# Replacements in a minibinder against ribose-5-phosphate isomerase B

The surface covered on ribose-5-phosphate isomerase B consisted mainly of loops and neighboring helices, with exposed backbone, nonpolar patches and several aspartates. The binder was a three-helix protein of 65 residues. All structures and effects on binding here came from computation rather than experiment.

Target sequence: MKIAIAADHAGFELKEQLKQAFPDIDWLDLGTHSNASVDYPQFGFAMGQAITEGQAAQGILICGSGIGISIAANRYPAVRAALCANATMARLSRQHNDANVLALGSRIIGLDLARDCVSAFLDTPFEGGRHQRRADMLDTRRG

Starting binder: MKFTFAEVYEALKGLSEEDKEKVARKAEKAVKRLVKLYKKGKVSKAEYKEIMQFLRFALRVLPNL

A model of the two together, with the target as the first chain:
Amino acid sequence: MKIAIAADHAGFELKEQLKQAFPDIDWLDLGTHSNASVDYPQFGFAMGQAITEGQAAQGILICGSGIGISIAANRYPAVRAALCANATMARLSRQHNDANVLALGSRIIGLDLARDCVSAFLDTPFEGGRHQRRADMLDTRRG
Amino acid sequence: MKFTFAEVYEALKGLSEEDKEKVARKAEKAVKRLVKLYKKGKVSKAEYKEIMQFLRFALRVLPNL
């Protein structure tokens, strides 16, 4: 199955490093493709579209802090993006929250922590059980 | 045998509103059953992860089709 990956210019180098660190993953690289300045929302939106339409099973988003690009992707109902700074957050976001997009900050964590997050996120299944109802509430609009 | 998420998406788009509701209810029950099978050792971690991803994908996209 494909894993989508996208970053703005601040996350570009970490995105390329992660693709090299996981060469067996079938990456769907949504950009950016250089260090040239770009607008992070377009990559969050590209991720949102890709996940919604089933082009990828899961996704990884990177910007400077991880925050803005995660907000952009979370505009899409089919996306549940989790900003993670370590493997524990990445594992729990999967186990309890059924997150399907991992957001990382390239100015917040280095490559080793990012690799740990990606490994934990992609290996950890959703637990279901009591977590299913709460996760499904996030898909229900209120108001 | 494997289905892509894109193939699942297109199949779900073709359903009537009534059938979308039926599929969503079946998927919710299937998640609960899959968890029980996994806890009993009846499915592998790899099988559990893959099937869970398809079921959760369907549940996330159906309300918006």

Binder helix 1 lay against target T52, E53 and G54, helix 2 passed target Q132, and helix 3 reached target D98 and the loop around P125. Each mutant was compared with the baseline, the best design up to that point.

## 1. E28S + R60S

E28S + R60S was predicted to bind much more weakly than the starting design and could not be placed reliably. Binder R60 had formed a salt bridge with target D98 and a hydrogen bond to the A78 backbone, both beyond serine's likely reach. That loss probably outweighed any relief of repulsion between binder E28 and target D136.

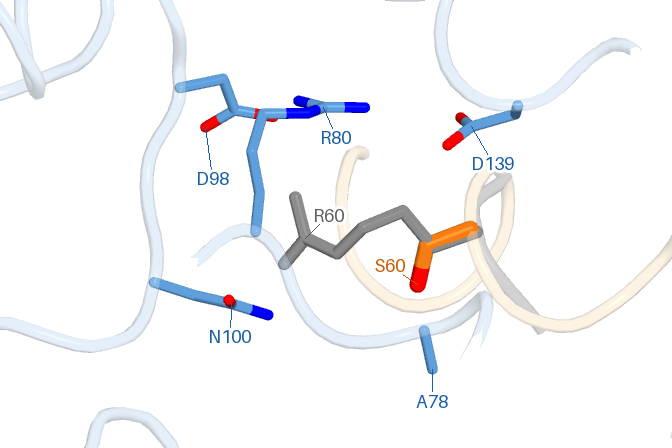
R60S overlaid on the earlier pose, with the old side chain gray, the new one orange, and target residues including A78, R80 and D98 blue. Here and below, any dashes link polar atoms that lie close in one sampled model; some don't hold up in repeat predictions, and the text doesn't count them.

## 2. F5N + K32D

F5N + K32D outperformed the starting design in silico and became the baseline. Binder F5 had rested against target M1, G54 and A57, whereas the smaller asparagine kept only G54. Position 32 still just grazed target Q132. Elsewhere, binder R56 gained a hydrogen bond to Q132, and R60 switched its hydrogen bond from the backbone of target A78 to that of D98. The benefit may have been indirect, and neither replacement could be credited alone.

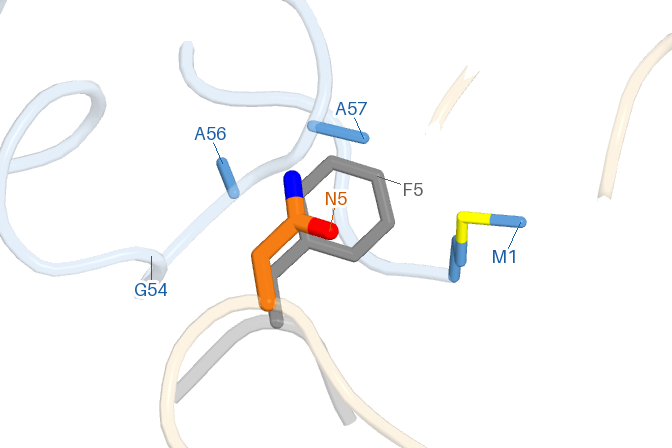
F5N beside target M1, G54 and A57.

## 3. V31Y + R56Y

V31Y + R56Y was predicted to destabilize the complex severely, leaving no dependable pose. Binder R56 had formed salt bridges with target D98 and D136, which a neutral tyrosine cannot reproduce. A bulky ring at position 31 may also have crowded target Q132, where valine had fitted.

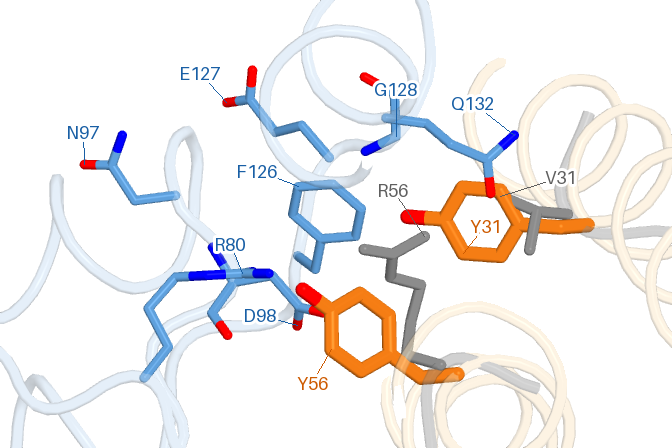
V31Y + R56Y superimposed on the earlier pose, near target D98, F126 and Q132.

## 4. Y9N + K45F

Y9N + K45F underperformed badly in silico, and its position on the target was uncertain. Binder Y9 had lain against target T52 and E53, while K45 had held target D123 through a salt bridge and a hydrogen bond to its backbone. Losing the aromatic surface, the charge or both could explain the drop.

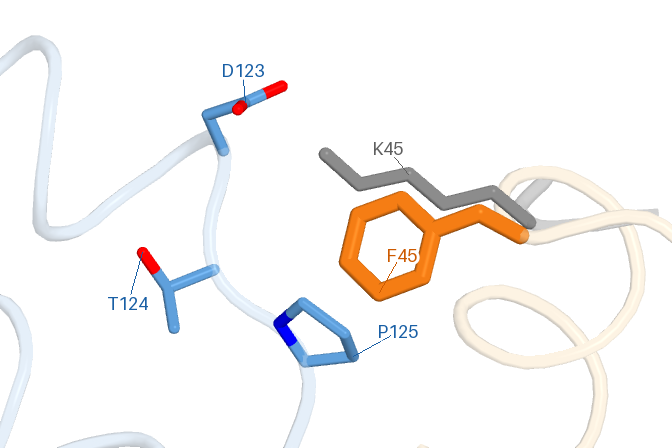
K45F mapped onto the earlier pose beside target D123, T124 and P125.

## 5. N5F + V35A

Weaker binding was predicted for N5F + V35A. Phenylalanine recovered its contacts with target M1 and A57, while alanine, like valine, only skimmed the target loop from E127 to G129. The result was consistent with a preference for asparagine over phenylalanine at position 5, although V35A may have contributed.

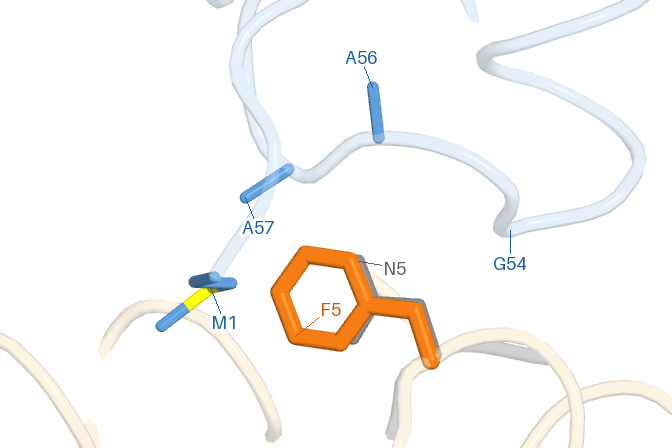
N5F with target M1, G54 and A57.

## 6. F57Y + N64H

F57Y + N64H was predicted to stabilize the complex, and both replacements were carried forward. Tyrosine stayed against target G54, and its hydroxyl allowed a hydrogen bond to the T52 backbone, where phenylalanine had offered only packing. Histidine preserved the contact with target P77. The new hydrogen bond seemed the likelier cause, though it was not tested alone.

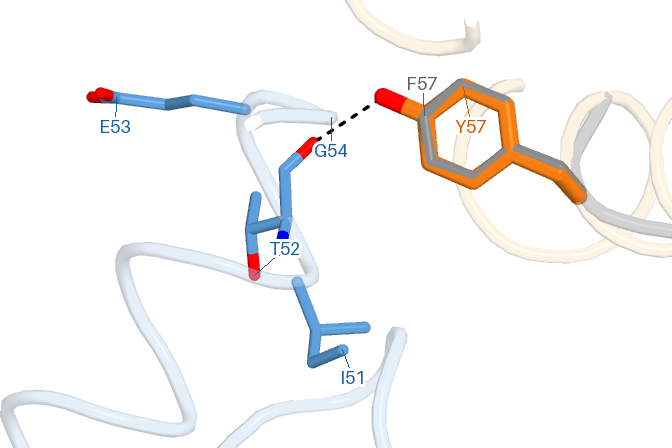
F57Y alongside target I51, T52, E53 and G54.

## 7. R56G + Y57F

R56G + Y57F was predicted to be very harmful. Glycine hardly reached target D98, giving up arginine's salt bridges, its packing against F126 and its hydrogen bond to Q132. Phenylalanine lost the bond to target T52, and binder E28 and R60 also lost hydrogen bonds. Glycine's flexibility may have loosened helix 3 as well.

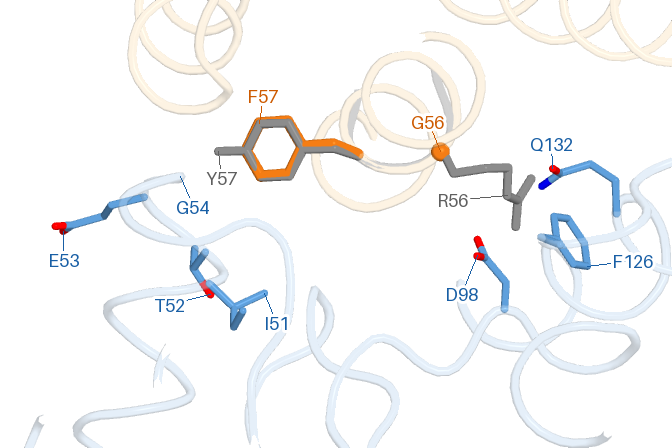
R56G + Y57F among target T52, G54, D98 and F126.

## 8. E28K + V31S

E28K + V31S left predicted binding essentially unchanged and was not kept. Lysine removed the like-charge pairing with target D136 but lost a backbone hydrogen bond to Q132. Serine traded packing against Q132 for a hydrogen bond, and binder V35 settled against target G128. These gains and losses may have cancelled.

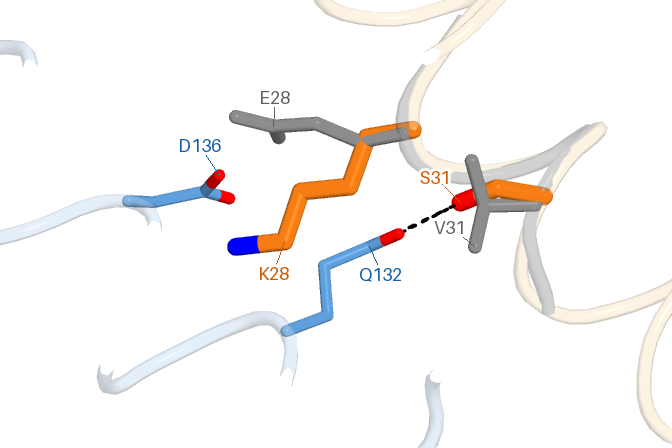
E28K + V31S facing target Q132 and D136.

## 9. M52E + Q53E

Far weaker binding was predicted for M52E + Q53E, with no trustworthy placement. Binder M52 had covered target F126, and Q53 had leaned on A57. Glutamate is costly to strip of water, so putting it against these nonpolar partners probably hurt, especially on an already acidic surface.

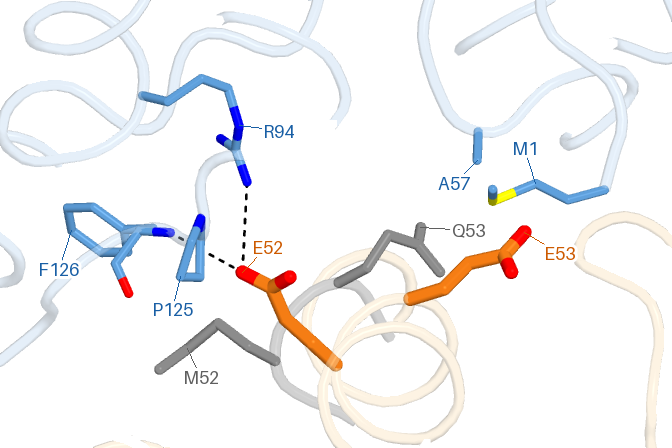
M52E + Q53E laid over the earlier pose, with target A57, R94 and F126.

## 10. Q53M + Y57H

Q53M + Y57H underperformed the baseline in silico. Methionine contacted target M1 and Q58 in place of A57, and binder A6 gained packing against G54. Histidine, shorter than tyrosine, lost the hydrogen bond to target T52 and made only glancing contact there, a plausible cost.

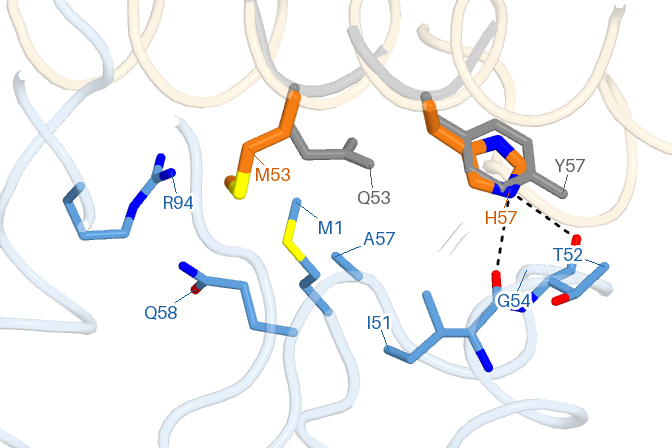
Q53M + Y57H near target M1, T52, G54 and Q58.

## 11. V35Q + K45T

V35Q + K45T was predicted to destabilize the complex. Glutamine reached target G128, but the short, neutral threonine kept none of lysine's hold on D123 and P125. Binder R56 also lost its hydrogen bond to target Q132, and R60 its packing against N100. The new loop contact apparently could not compensate.

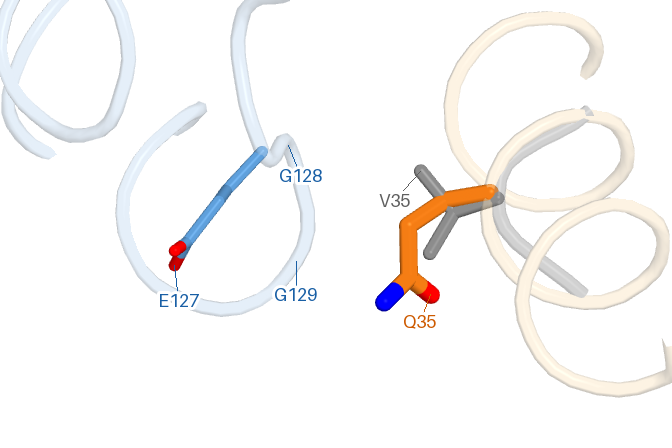
V35Q beside target E127, G128 and G129.

## 12. N5L + I51M

N5L + I51M was predicted to be harmless but brought no gain, so the baseline stood. Leucine touched target M1, G54 and A57, as phenylalanine once had, while binder position 51 made no lasting contact with either side chain. Broader nonpolar coverage at position 5 again showed no evident advantage.

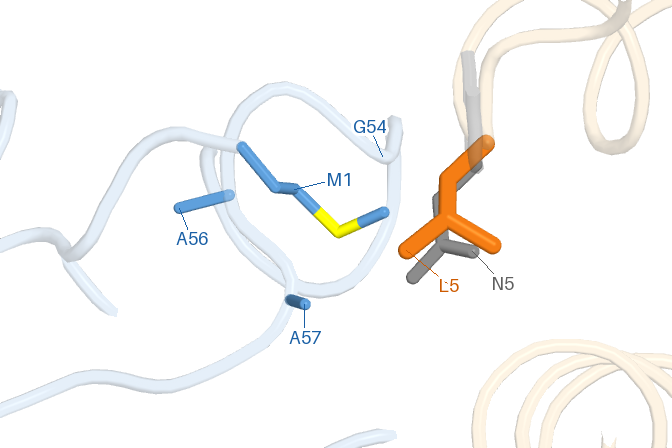
N5L next to target M1, G54 and A57.

## 13. E21K + E28R

E21K + E28R roughly matched the baseline in silico and was set aside. Binder position 21 stayed out of the interface. Arginine at 28 kept the backbone hydrogen bond to target Q132, packed against that residue and replaced repulsion from D136 with a salt bridge. The contacts did not explain the lack of improvement.

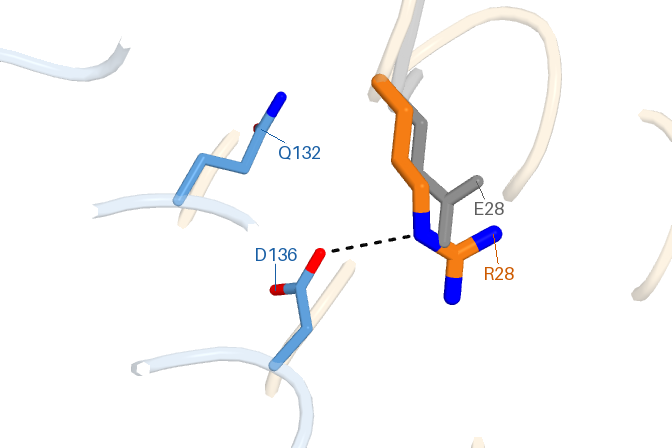
E28R with target Q132 and D136.

## 14. R56S + R60W

For R56S + R60W, the prediction was a greatly destabilized complex with no well-defined arrangement. Both binder arginines had paired with target D98 while their long side chains lay against F126, A78 and N100. Neither serine nor tryptophan supplies a positive charge, so the mutant probably lost a central anchor.

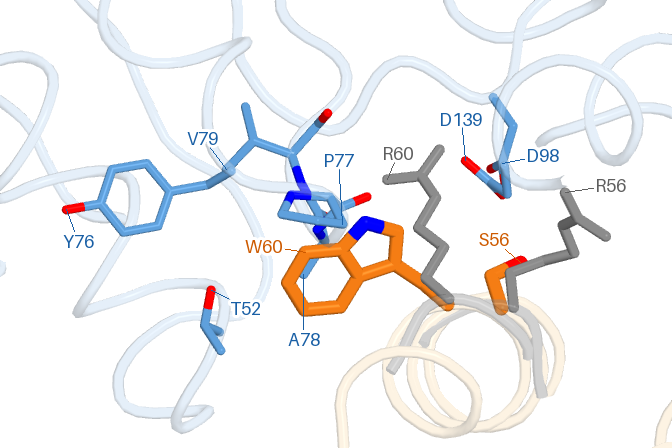
R56S + R60W placed on the earlier pose, near target P77, A78 and D98.

## 15. E28K + K49M

E28K + K49M was predicted to bind more tightly and became the baseline. Methionine gave up lysine's hydrogen bond to the target L122 backbone but lay along D123, T124 and P125. Binder K28 retained the backbone bond to target Q132 without repelling D136. Binder R56 gained a salt bridge with target D139, while K45 lost its packing against P125. Earlier mutants with a positive residue at 28 had brought no gain, which pointed toward K49M or the combination without isolating either.

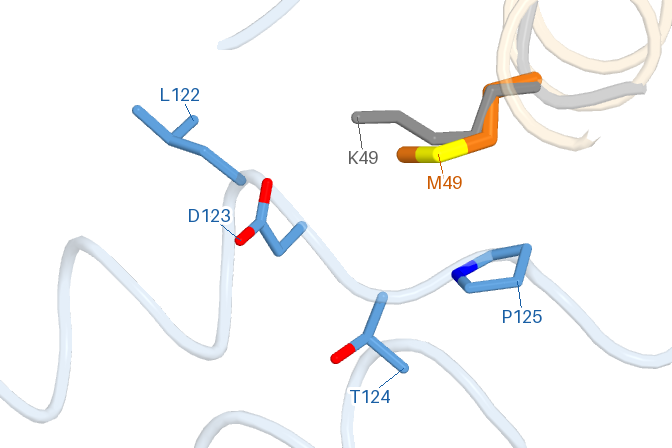
K49M along target L122, D123, T124 and P125.

## 16. V31S + Q53M

V31S + Q53M was predicted to be harmful. Serine again exchanged packing for a hydrogen bond to target Q132, while binder K28 lost its backbone bond to that residue. Methionine contacted target Q58 instead of M1 and A57. Either rearrangement could have been responsible.

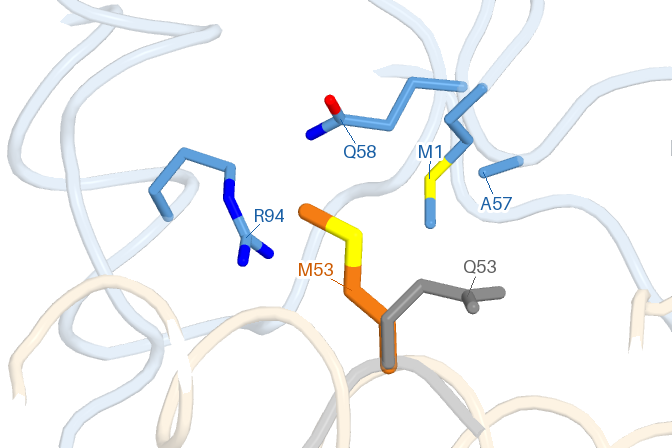
Q53M among target M1, A57, Q58 and R94.

## 17. N5P + Q53M

In silico, N5P + Q53M underperformed. Proline still met target G54, methionine kept M1 and A57, and binder R60 gained a hydrogen bond to the target A78 backbone. These contacts left the decline unexplained, though proline may have strained the start of helix 1.

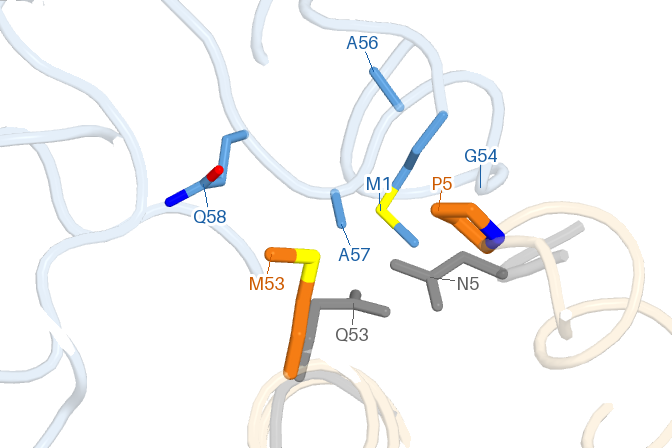
N5P + Q53M beside target M1, G54 and A57.

## 18. N5P + V31S

N5P + V31S was predicted to bind more weakly. Proline added contact with target M1, serine hydrogen-bonded to Q132, and binder R60 reached the target A78 backbone. However, binder K28 and D32 lost their hydrogen bonds to Q132, and R56 lost its salt bridge with target D139. Disruption of that polar network plausibly outweighed the gains.

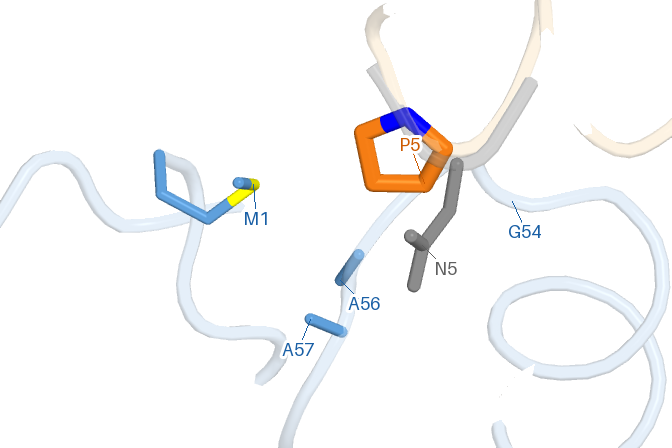
N5P near target M1, G54, A56 and A57.

## The final design

The best design was mutant 15, carrying F5N + E28K + K32D + K49M + F57Y + N64H relative to the start. It was predicted to bind far more tightly than the starting binder, with a confidently modelled interface.

Final binder: MKFTNAEVYEALKGLSEEDKEKVARKAKKAVDRLVKLYKKGKVSKAEYMEIMQFLRYALRVLPHL

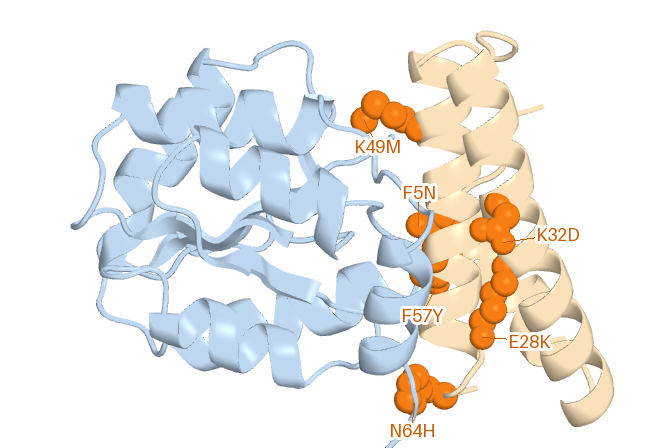
The final complex, with the target pale blue, the binder pale orange and side chains that differ from the start as orange spheres.

## What this target wants from a binder

The predictions favored an interface built on binder helix 3, with arginines at 56 and 60 converging on target D98, and R56 also reaching D136 and D139. Every mutant lacking either arginine fared far worse, although each carried two replacements.

Around that center, the favored design used methionines at 49 and 52 and tyrosine at 48 to cover the target stretch from D123 to F126, with lysine at 45 meeting D123. Tyrosine at 57 supplied both a ring against target G54 and a hydroxyl for the T52 backbone. Binder N5, A6 and Y9 supported that same patch, K28, V31 and D32 surrounded target Q132, and H64 rested against target P77 and R141.

The predictions disfavored mutants with glutamates at binder positions 52 and 53, a neutral residue at 45, histidine at 57, methionine at 53 or proline at 5, all judged in pairs. Serine at 31 never featured in an improvement. Extra contacts at the margins, such as leucine packing at 5 or an arginine salt bridge at 28, came with no predicted gain.